Designing a small protein binder for a Roseobacteraceae DUF1330 domain

The target is a DUF1330 domain-containing protein from Roseobacteraceae.

Target sequence: MPVKVIALVTINDDQPRALAAYLEATLPLLEAVGGSITQRFTVQGQVVGSMPARSVMIIDYPSYEAVQELFESEAYQNIIPTRNLAFKDYTVSVVSMETTVI

Starting binder sequence: DEEEIKEKLAILRKIYIELKEEVEEAKEEYNDEDNGEYVEAAYYILEEYLEKVEEALEEEDAEELLEAIEELYERLERFLRFMGLFEEPEEASQ

Here is the predicted structure of the unmutated complex.
């Protein structure tokens, strides 16, 4: 069953080459499990509360198992130190689409 | 044979010129302030692989040059897909 993933991240702009290395390593891994980035947003400002992230991505995966395969892979685990340099904050959540009744 | 190698290099030089132009056009088209860090990271990747192509071209090593061109092309396609604006470059089909 397809799932959506929301990434809430704040890029560490002191480490632009770490972001490049992270993307270079992880975008092929995403493709290999059948995932794709479908939307990207930059948070322009807060209306209420503190800013949770500067960047938001919506990623489609073919299944929850595909998410686990990517993030639990040895290749992904090996790039985590680079991820920690590239981002000040990094969270990823699997979410569900829900029908809203008015 | 030396004549075959010269012909391969000439073809690969034409491909390099076209690919470099596509890289520069992509960099201009996707200069989006809202996604500046991601675009900047992608530019670092594209420039690194472009340098590898230019080094192989300077060395006149046709096999290394072909490999480097293929790597740069793959990164350009990934960049265009990541930006979500193109499925493929269509300008080459004219």
């Amino acid at each position: 069953m397809p799932v959506k993933v929301i990434a809430l991240v704040t890029i560490n702009d002191d480490q632009p080459r770490a972001l490049a290395a992270y993307l270079e390593a992880t975008l092929p891994l995403l493709e290999a499990v059948g995932g794709s980035i479908t939307q990207r947003f930059t948070v322009q400002g807060q209306v209420v509360g503190s800013m949770p992230a500067r960047s938001v991505m919506i990623i489609d995966y073919p299944s929850y198992e595909a998410v686990q395969e990517l993030f639990e892979s040895e290749a992904y685990q090996n790039i985590i130190p680079t991820r920690n340099l590239a981002f000040k904050d990094y969270t990823v959540s699997v979410v569900s689409m829900e029908t809203t009744v008015i | 044979d030396e004549e075959e190698i010269k012909e391969k290099l000439a073809i690969l030089r034409k491909i390099y010129i076209e690919l470099k132009e596509e890289v520069e056009e992509a960099k201009e088209e996707y200069n989006d302030e809202d996604n500046g860090e991601y675009v900047e990271a992608a530019y670092y990747i594209l420039e690194e692989y472009l340098e590898k192509v230019e080094e192989a071209l300077e060395e006149e090593d046709a096999e290394e040059l072909l490999e480097a061109i293929e790597e740069l092309y793959e990164r350009l396609e990934r960049f265009l897909r990541f930006m979500g604006l193109f499925e493929e470059p269509e300008e080459a089909s004219q």

All structures and binding outcomes here come from computation, and none has been measured.

What happens if the starting binder, our first parent sequence, takes Ala41Ile in helix 2 and Met83Glu in helix 3? The variant ranks far lower, with no reliable pose. Ala41 sat against target Leu19 and Ala20, while Met83 grazed target Arg40. Isoleucine may crowd a snug site, though the new charge could also be responsible.

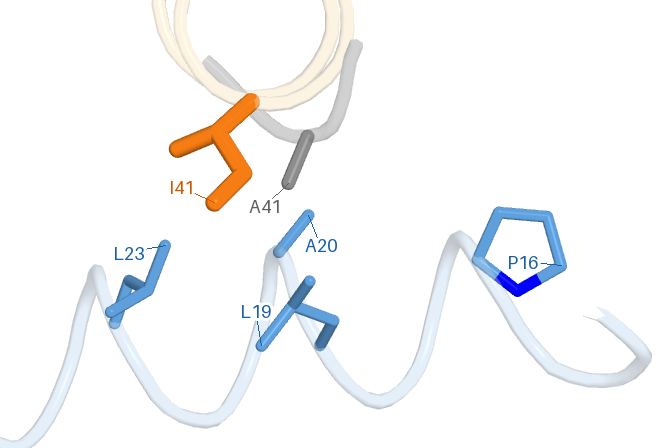
Ala41Ile laid onto the parent's pose near target Leu19 and Ala20, with the old side chain gray, the new one orange and target residues blue. Here and below, any dashes link polar atoms that lie close in one sampled model; the text goes by what most predictions agree on, which may be fewer bonds.

How does helix 3 respond to Arg78Glu and Arg81Glu? This is a large predicted loss, and the binder cannot be placed confidently. Arg78 lay against target Leu27 and Pro28, and Arg81 formed a salt bridge with target Glu31. Two acids probably repel that acidic neighborhood.

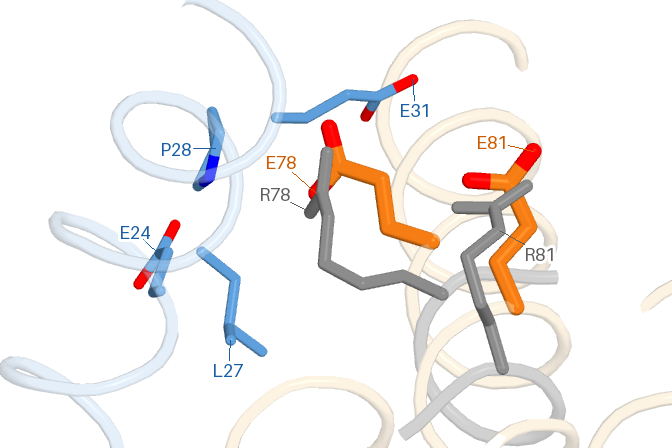
Arg78Glu and Arg81Glu with target Leu27, Pro28 and Glu31.

What about Asp34Leu and Tyr38Gln in helix 2? The pair falls far behind in the prediction, again without a trustworthy pose. Asp34 made a backbone hydrogen bond with target Thr42. Tyr38 covered target Ile11, Leu19 and Met57 and hydrogen-bonded to Ser55. A smaller, polar glutamine is plausibly a poor cover for that greasy patch.

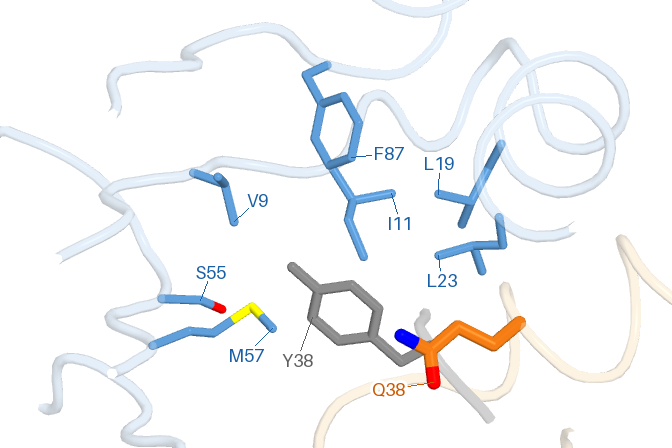
Tyr38Gln with target Ile11, Leu19, Ser55 and Met57.

Suppose helix 3 receives Leu72Arg and Glu74Arg? This variant is predicted to bind much more tightly and becomes the parent sequence. Leu72 had no stable contact, whereas Arg72 forms a salt bridge with target Glu24. Position 74 stays out of contact, although its charge may matter. The pose shifts: binder Tyr49 and Arg75 release Glu24, Arg75 replaces Arg78 against target Leu27, and binder Glu47 pairs with target Arg17. The gain cannot be assigned to one contact.

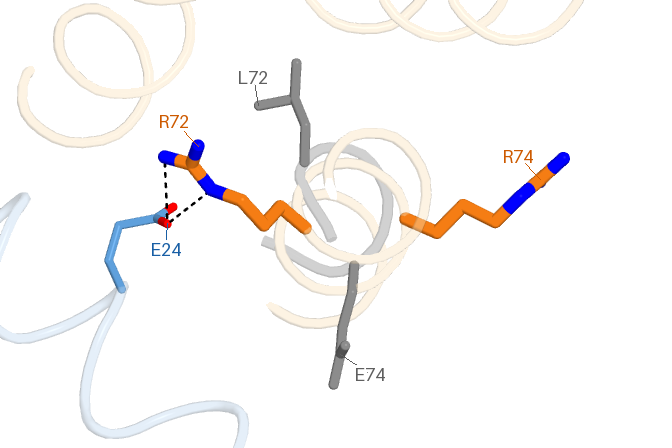
Leu72Arg and Glu74Arg with target Glu24, the old binder laid onto the new pose.

Where do Glu47Gln in helix 2 and Phe82Tyr in helix 3 leave us? The variant ranks much lower. Neutral Gln47 loses the bridge to target Arg17. Phe82 rested on target Ile37 and Thr38, but tyrosine only brushes Ile37, perhaps because its hydroxyl fits poorly against that strand.

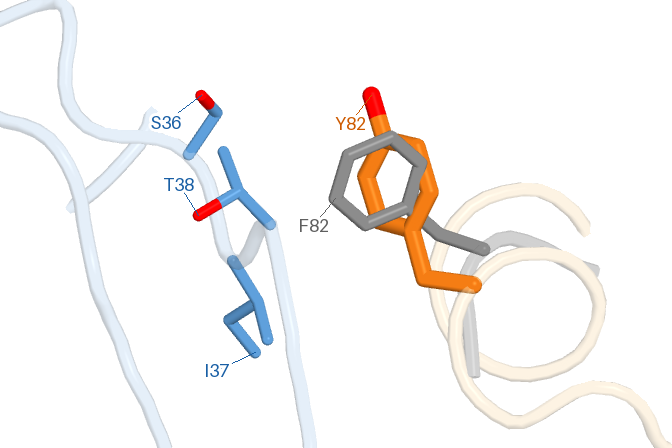
Phe82Tyr with target Ser36, Ile37 and Thr38.

What follows from Arg72Asn and Phe79Gly in helix 3? They are expected to hurt badly. Asparagine gives up the salt bridge to target Glu24. Phe79 lay across target Leu23, Leu27 and Ile37, while glycine hardly reaches Leu27 and may also loosen the helix. Binder Lys52 picks up Glu24, evidently without compensating.

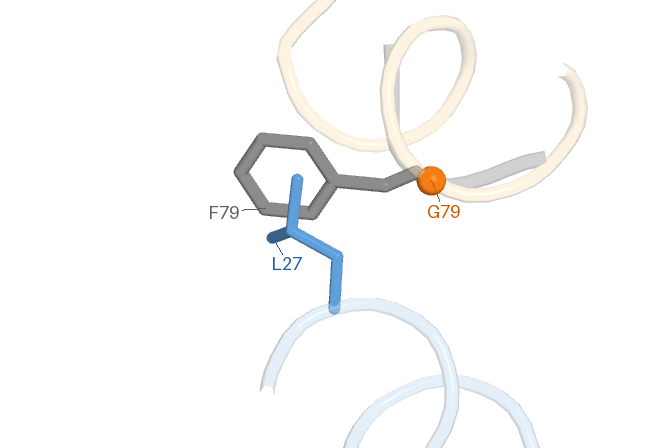
Phe79Gly with target Leu27, the old binder laid onto the new pose.

And if we combine Ala41Asp with Phe79Tyr? The result is a large predicted loss with no dependable pose. Both changes bring polar groups to nonpolar surfaces: a charge against target Leu19 and Ala20, and a hydroxyl near Leu23, Leu27 and Ile37. Either could be costly to bury.

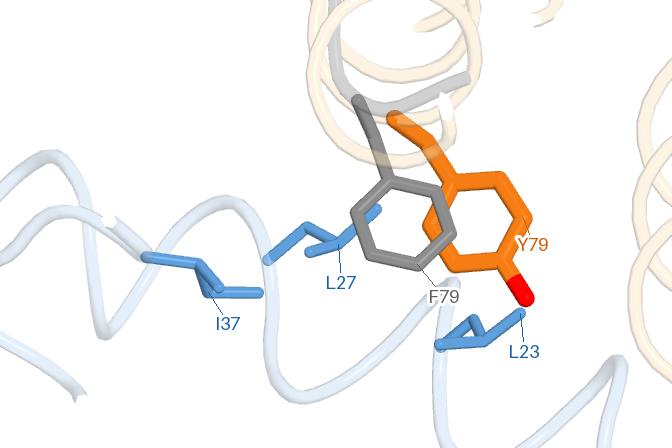
Phe79Tyr laid onto the parent's pose, with target Leu23, Leu27 and Ile37.

How do Glu33Asp, in the loop before helix 2, and Tyr38Trp fare? They come out ahead in the prediction, giving a new parent sequence. Position 33 merely loses a faint touch on target Arg54. Tryptophan keeps target Ile11, Leu19 and Met57 and adds Leu23, which binder Ile45 now reaches too. Fuller coverage of this hydrophobic patch is the likely explanation.

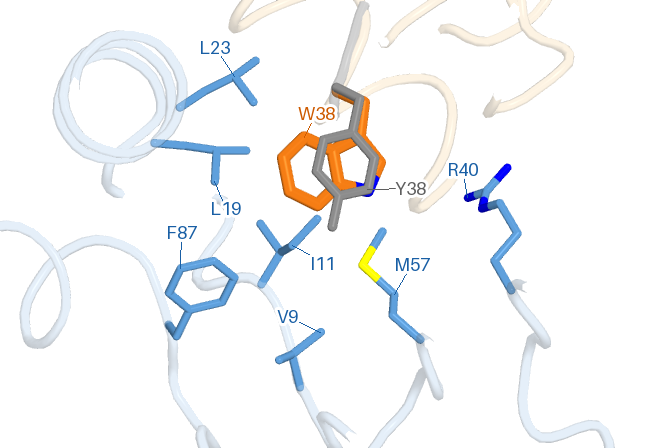
Tyr38Trp with target Ile11, Leu19, Leu23 and Met57.

What do Asp34Val and Glu37Gln do to helix 2? The ranking is essentially unchanged, so the parent stays. Position 34 only skims the target with either residue. Gln37 still touches target Ile11 and no longer sets a negative charge beside Asp13, but that relief brings no evident benefit.

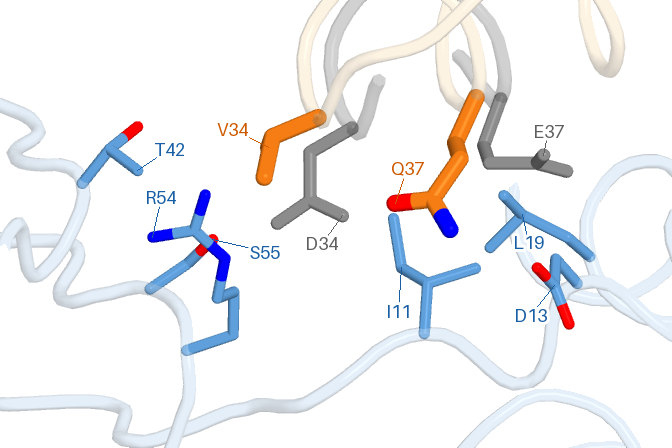
Glu37Gln and Asp34Val with target Ile11, Asp13, Arg54 and Ser55.

What if helix 3 carries Arg75Asn and Arg78Phe? The variant is predicted to bind far more weakly. In the parent, both arginines form salt bridges with target Glu31, and Arg75 also lies along Leu27 and Pro28. Asn75 keeps only Pro28, and Phe78 meets target Ser36. Leaving Glu31 without these partners probably matters.

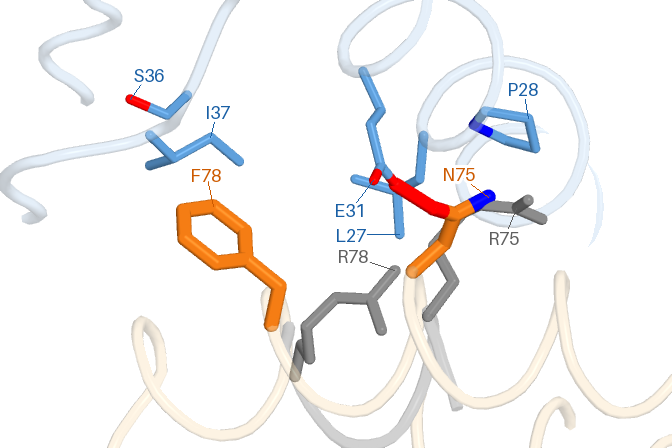
Arg75Asn and Arg78Phe with target Leu27, Pro28, Glu31 and Ser36.

How does Arg78Phe do alongside Phe82Asn? This pair also ranks far lower. Phe78 trades the bridge to target Glu31 for a slight touch on Ser36. Asn82 hydrogen-bonds to the backbone of target Ile37 but abandons Thr38 and Gln39, so the new bond seems insufficient to offset the lost packing and charge pairing.

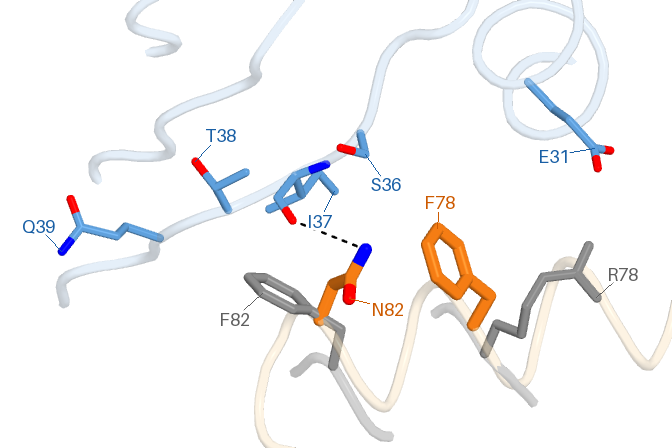
Phe82Asn and Arg78Phe with target Glu31, Ile37, Thr38 and Gln39.

What comes of Ala41Lys with Leu76Glu in helix 3? The variant trails far behind in the prediction, and its placement is uncertain. Lysine puts a long, charged chain where alanine met target Leu19 and Ala20, and glutamate replaces a leucine at the fringe of target Leu23 and Leu27. All three replacements of Ala41 accompany an unreliable pose, suggesting little room there, though none is tested alone.

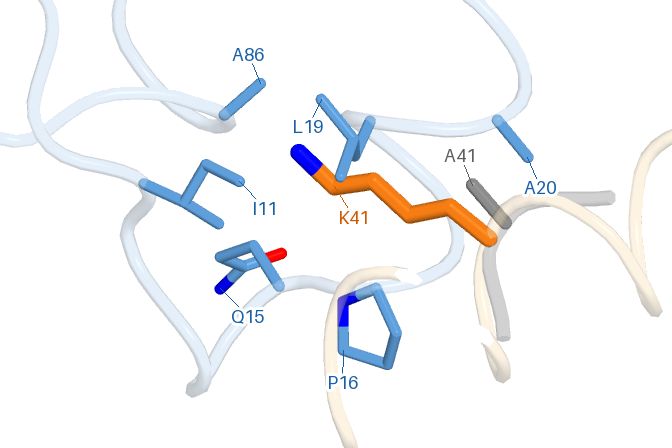
Ala41Lys laid onto the parent's pose, with target Pro16, Leu19 and Ala20.

Now take Ile45Ala in helix 2 with Arg78Phe: what results? Another large predicted loss. Ile45 spanned target Ala20, Leu23 and Glu24, whereas alanine scarcely reaches Ala20, probably leaving a gap. Phe78 finds target Leu27 but cannot pair with Glu31. Because Arg78Phe recurs in heavy losses, we cannot blame the alanine alone.

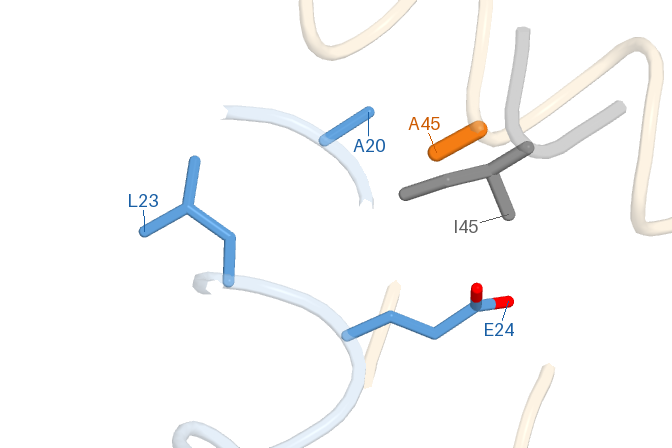
Ile45Ala with target Ala20, Leu23 and Glu24.

What is the effect of Glu40Lys in helix 2 and Arg72Lys? Together they are expected to hurt greatly. Binder position 40 touches target Pro16 either way, but Lys72 makes only glancing contact with target Glu24, losing the salt bridge. Arginine's longer reach may be needed, although a positive charge at 40 might also sit badly near target Arg17.

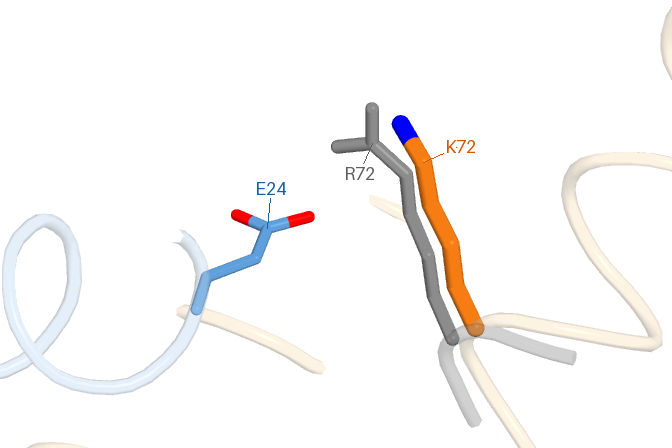
Arg72Lys with target Glu24.

Next, what of Glu48Asp in helix 2 and Ser93Glu in the tail? The prediction is about level, and the parent is retained. The shorter Asp48 withdraws a negative charge from beside target Glu24, and position 93 stays off the interface. Binder Arg75 loses its bridge to target Glu31, so that pairing may be dispensable or its loss offset.

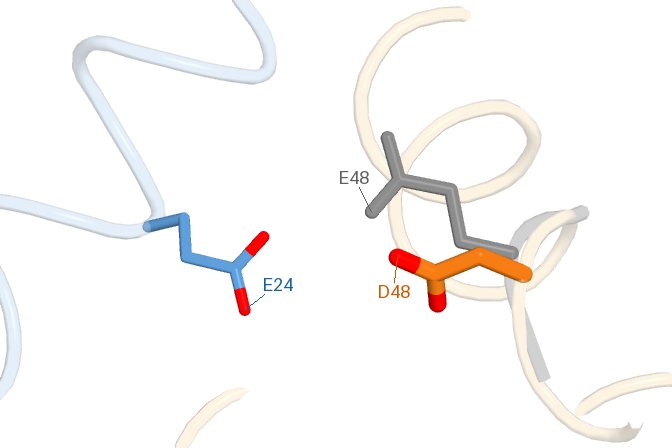
Glu48Asp with target Glu24.

How do Asn35Glu and Trp38Tyr play out in helix 2? The variant ranks lower. Glu35 turns a hydrogen bond with target Arg40 into a salt bridge. Tyr38 touches the same residues as tryptophan, but binder Ile45 loses target Leu23. The contacts explain little, though the result agrees with a preference for the larger ring.

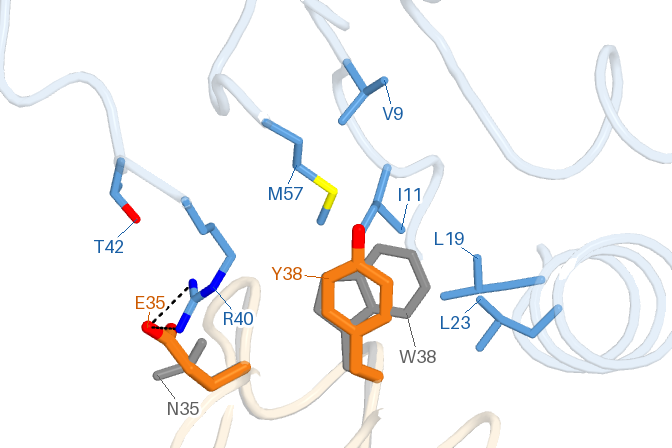
Trp38Tyr and Asn35Glu with target Ile11, Leu19, Leu23, Arg40 and Met57.

What should we expect from Arg75Lys and Met83Asn in helix 3? The prediction is much weaker binding. Lys75 touches target Pro28 and Glu31 but loses Leu27 and the salt bridge. Met83 lay against target Arg40 and Met57, with a backbone hydrogen bond to Arg40, and asparagine offers only a hydrogen bond to Arg40. Both changes shed packing, a plausible cause.

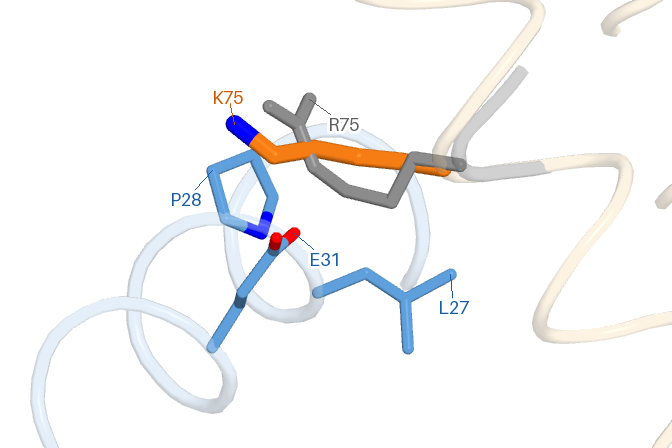
Arg75Lys with target Leu27, Pro28 and Glu31.

And what about Glu47Lys with Phe82Met? The variant ranks about the same and is not adopted. Lys47 loses the bridge to target Arg17, while Met82 stays on target Ile37, exchanging Thr38 and Gln39 for Ser36. That bridge therefore looks optional, which points to Phe82Tyr as the likelier cause of the earlier loss with Glu47Gln.

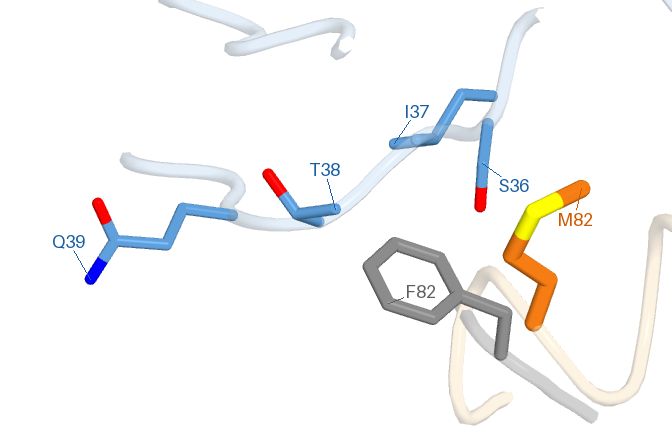
Phe82Met with target Ser36, Ile37, Thr38 and Gln39.

The best design overall carries Glu33Asp, Tyr38Trp, Leu72Arg and Glu74Arg. It ranks far above the start, with a confidently modelled interface.

Final binder sequence: DEEEIKEKLAILRKIYIELKEEVEEAKEEYNDDDNGEWVEAAYYILEEYLEKVEEALEEEDAEELLEAIEERYRRLERFLRFMGLFEEPEEASQ

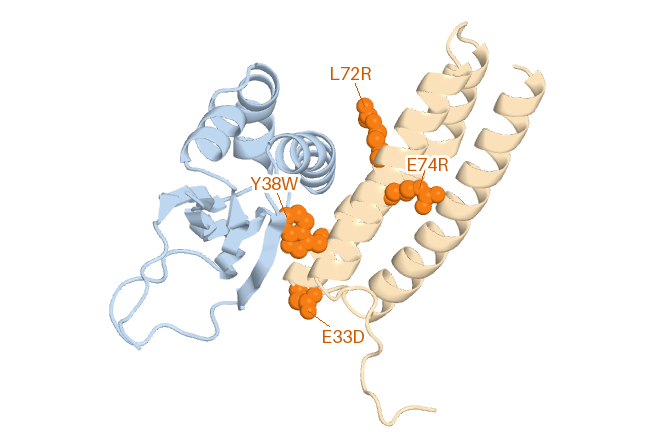
The final complex, with the target pale blue, the binder pale orange and side chains that differ from the start as orange spheres.

So what does this target want? Since changes come in pairs, preferences at single positions are inferences. The predictions favor a hydrophobic center, with binder Trp38 over target Ile11, Leu19, Leu23 and Met57, a small Ala41 against Leu19 and Ala20, and Ile45 beside Leu23. On helix 3 they favor Phe79 on target Leu23, Leu27 and Ile37, phenylalanine or methionine at 82 on Ile37, and Met83 against Arg40 and Met57.

Along the acidic edge, they favor binder Arg72 facing target Glu24, with Arg75 and Arg78 near Glu31. Binder positions 34, 37, 47, 48 and 93 appear tolerant. The predictions argue against enlarging Ala41, shrinking the central hydrophobic side chains or making them polar, and replacing those interface arginines, even with lysine at 72 or 75.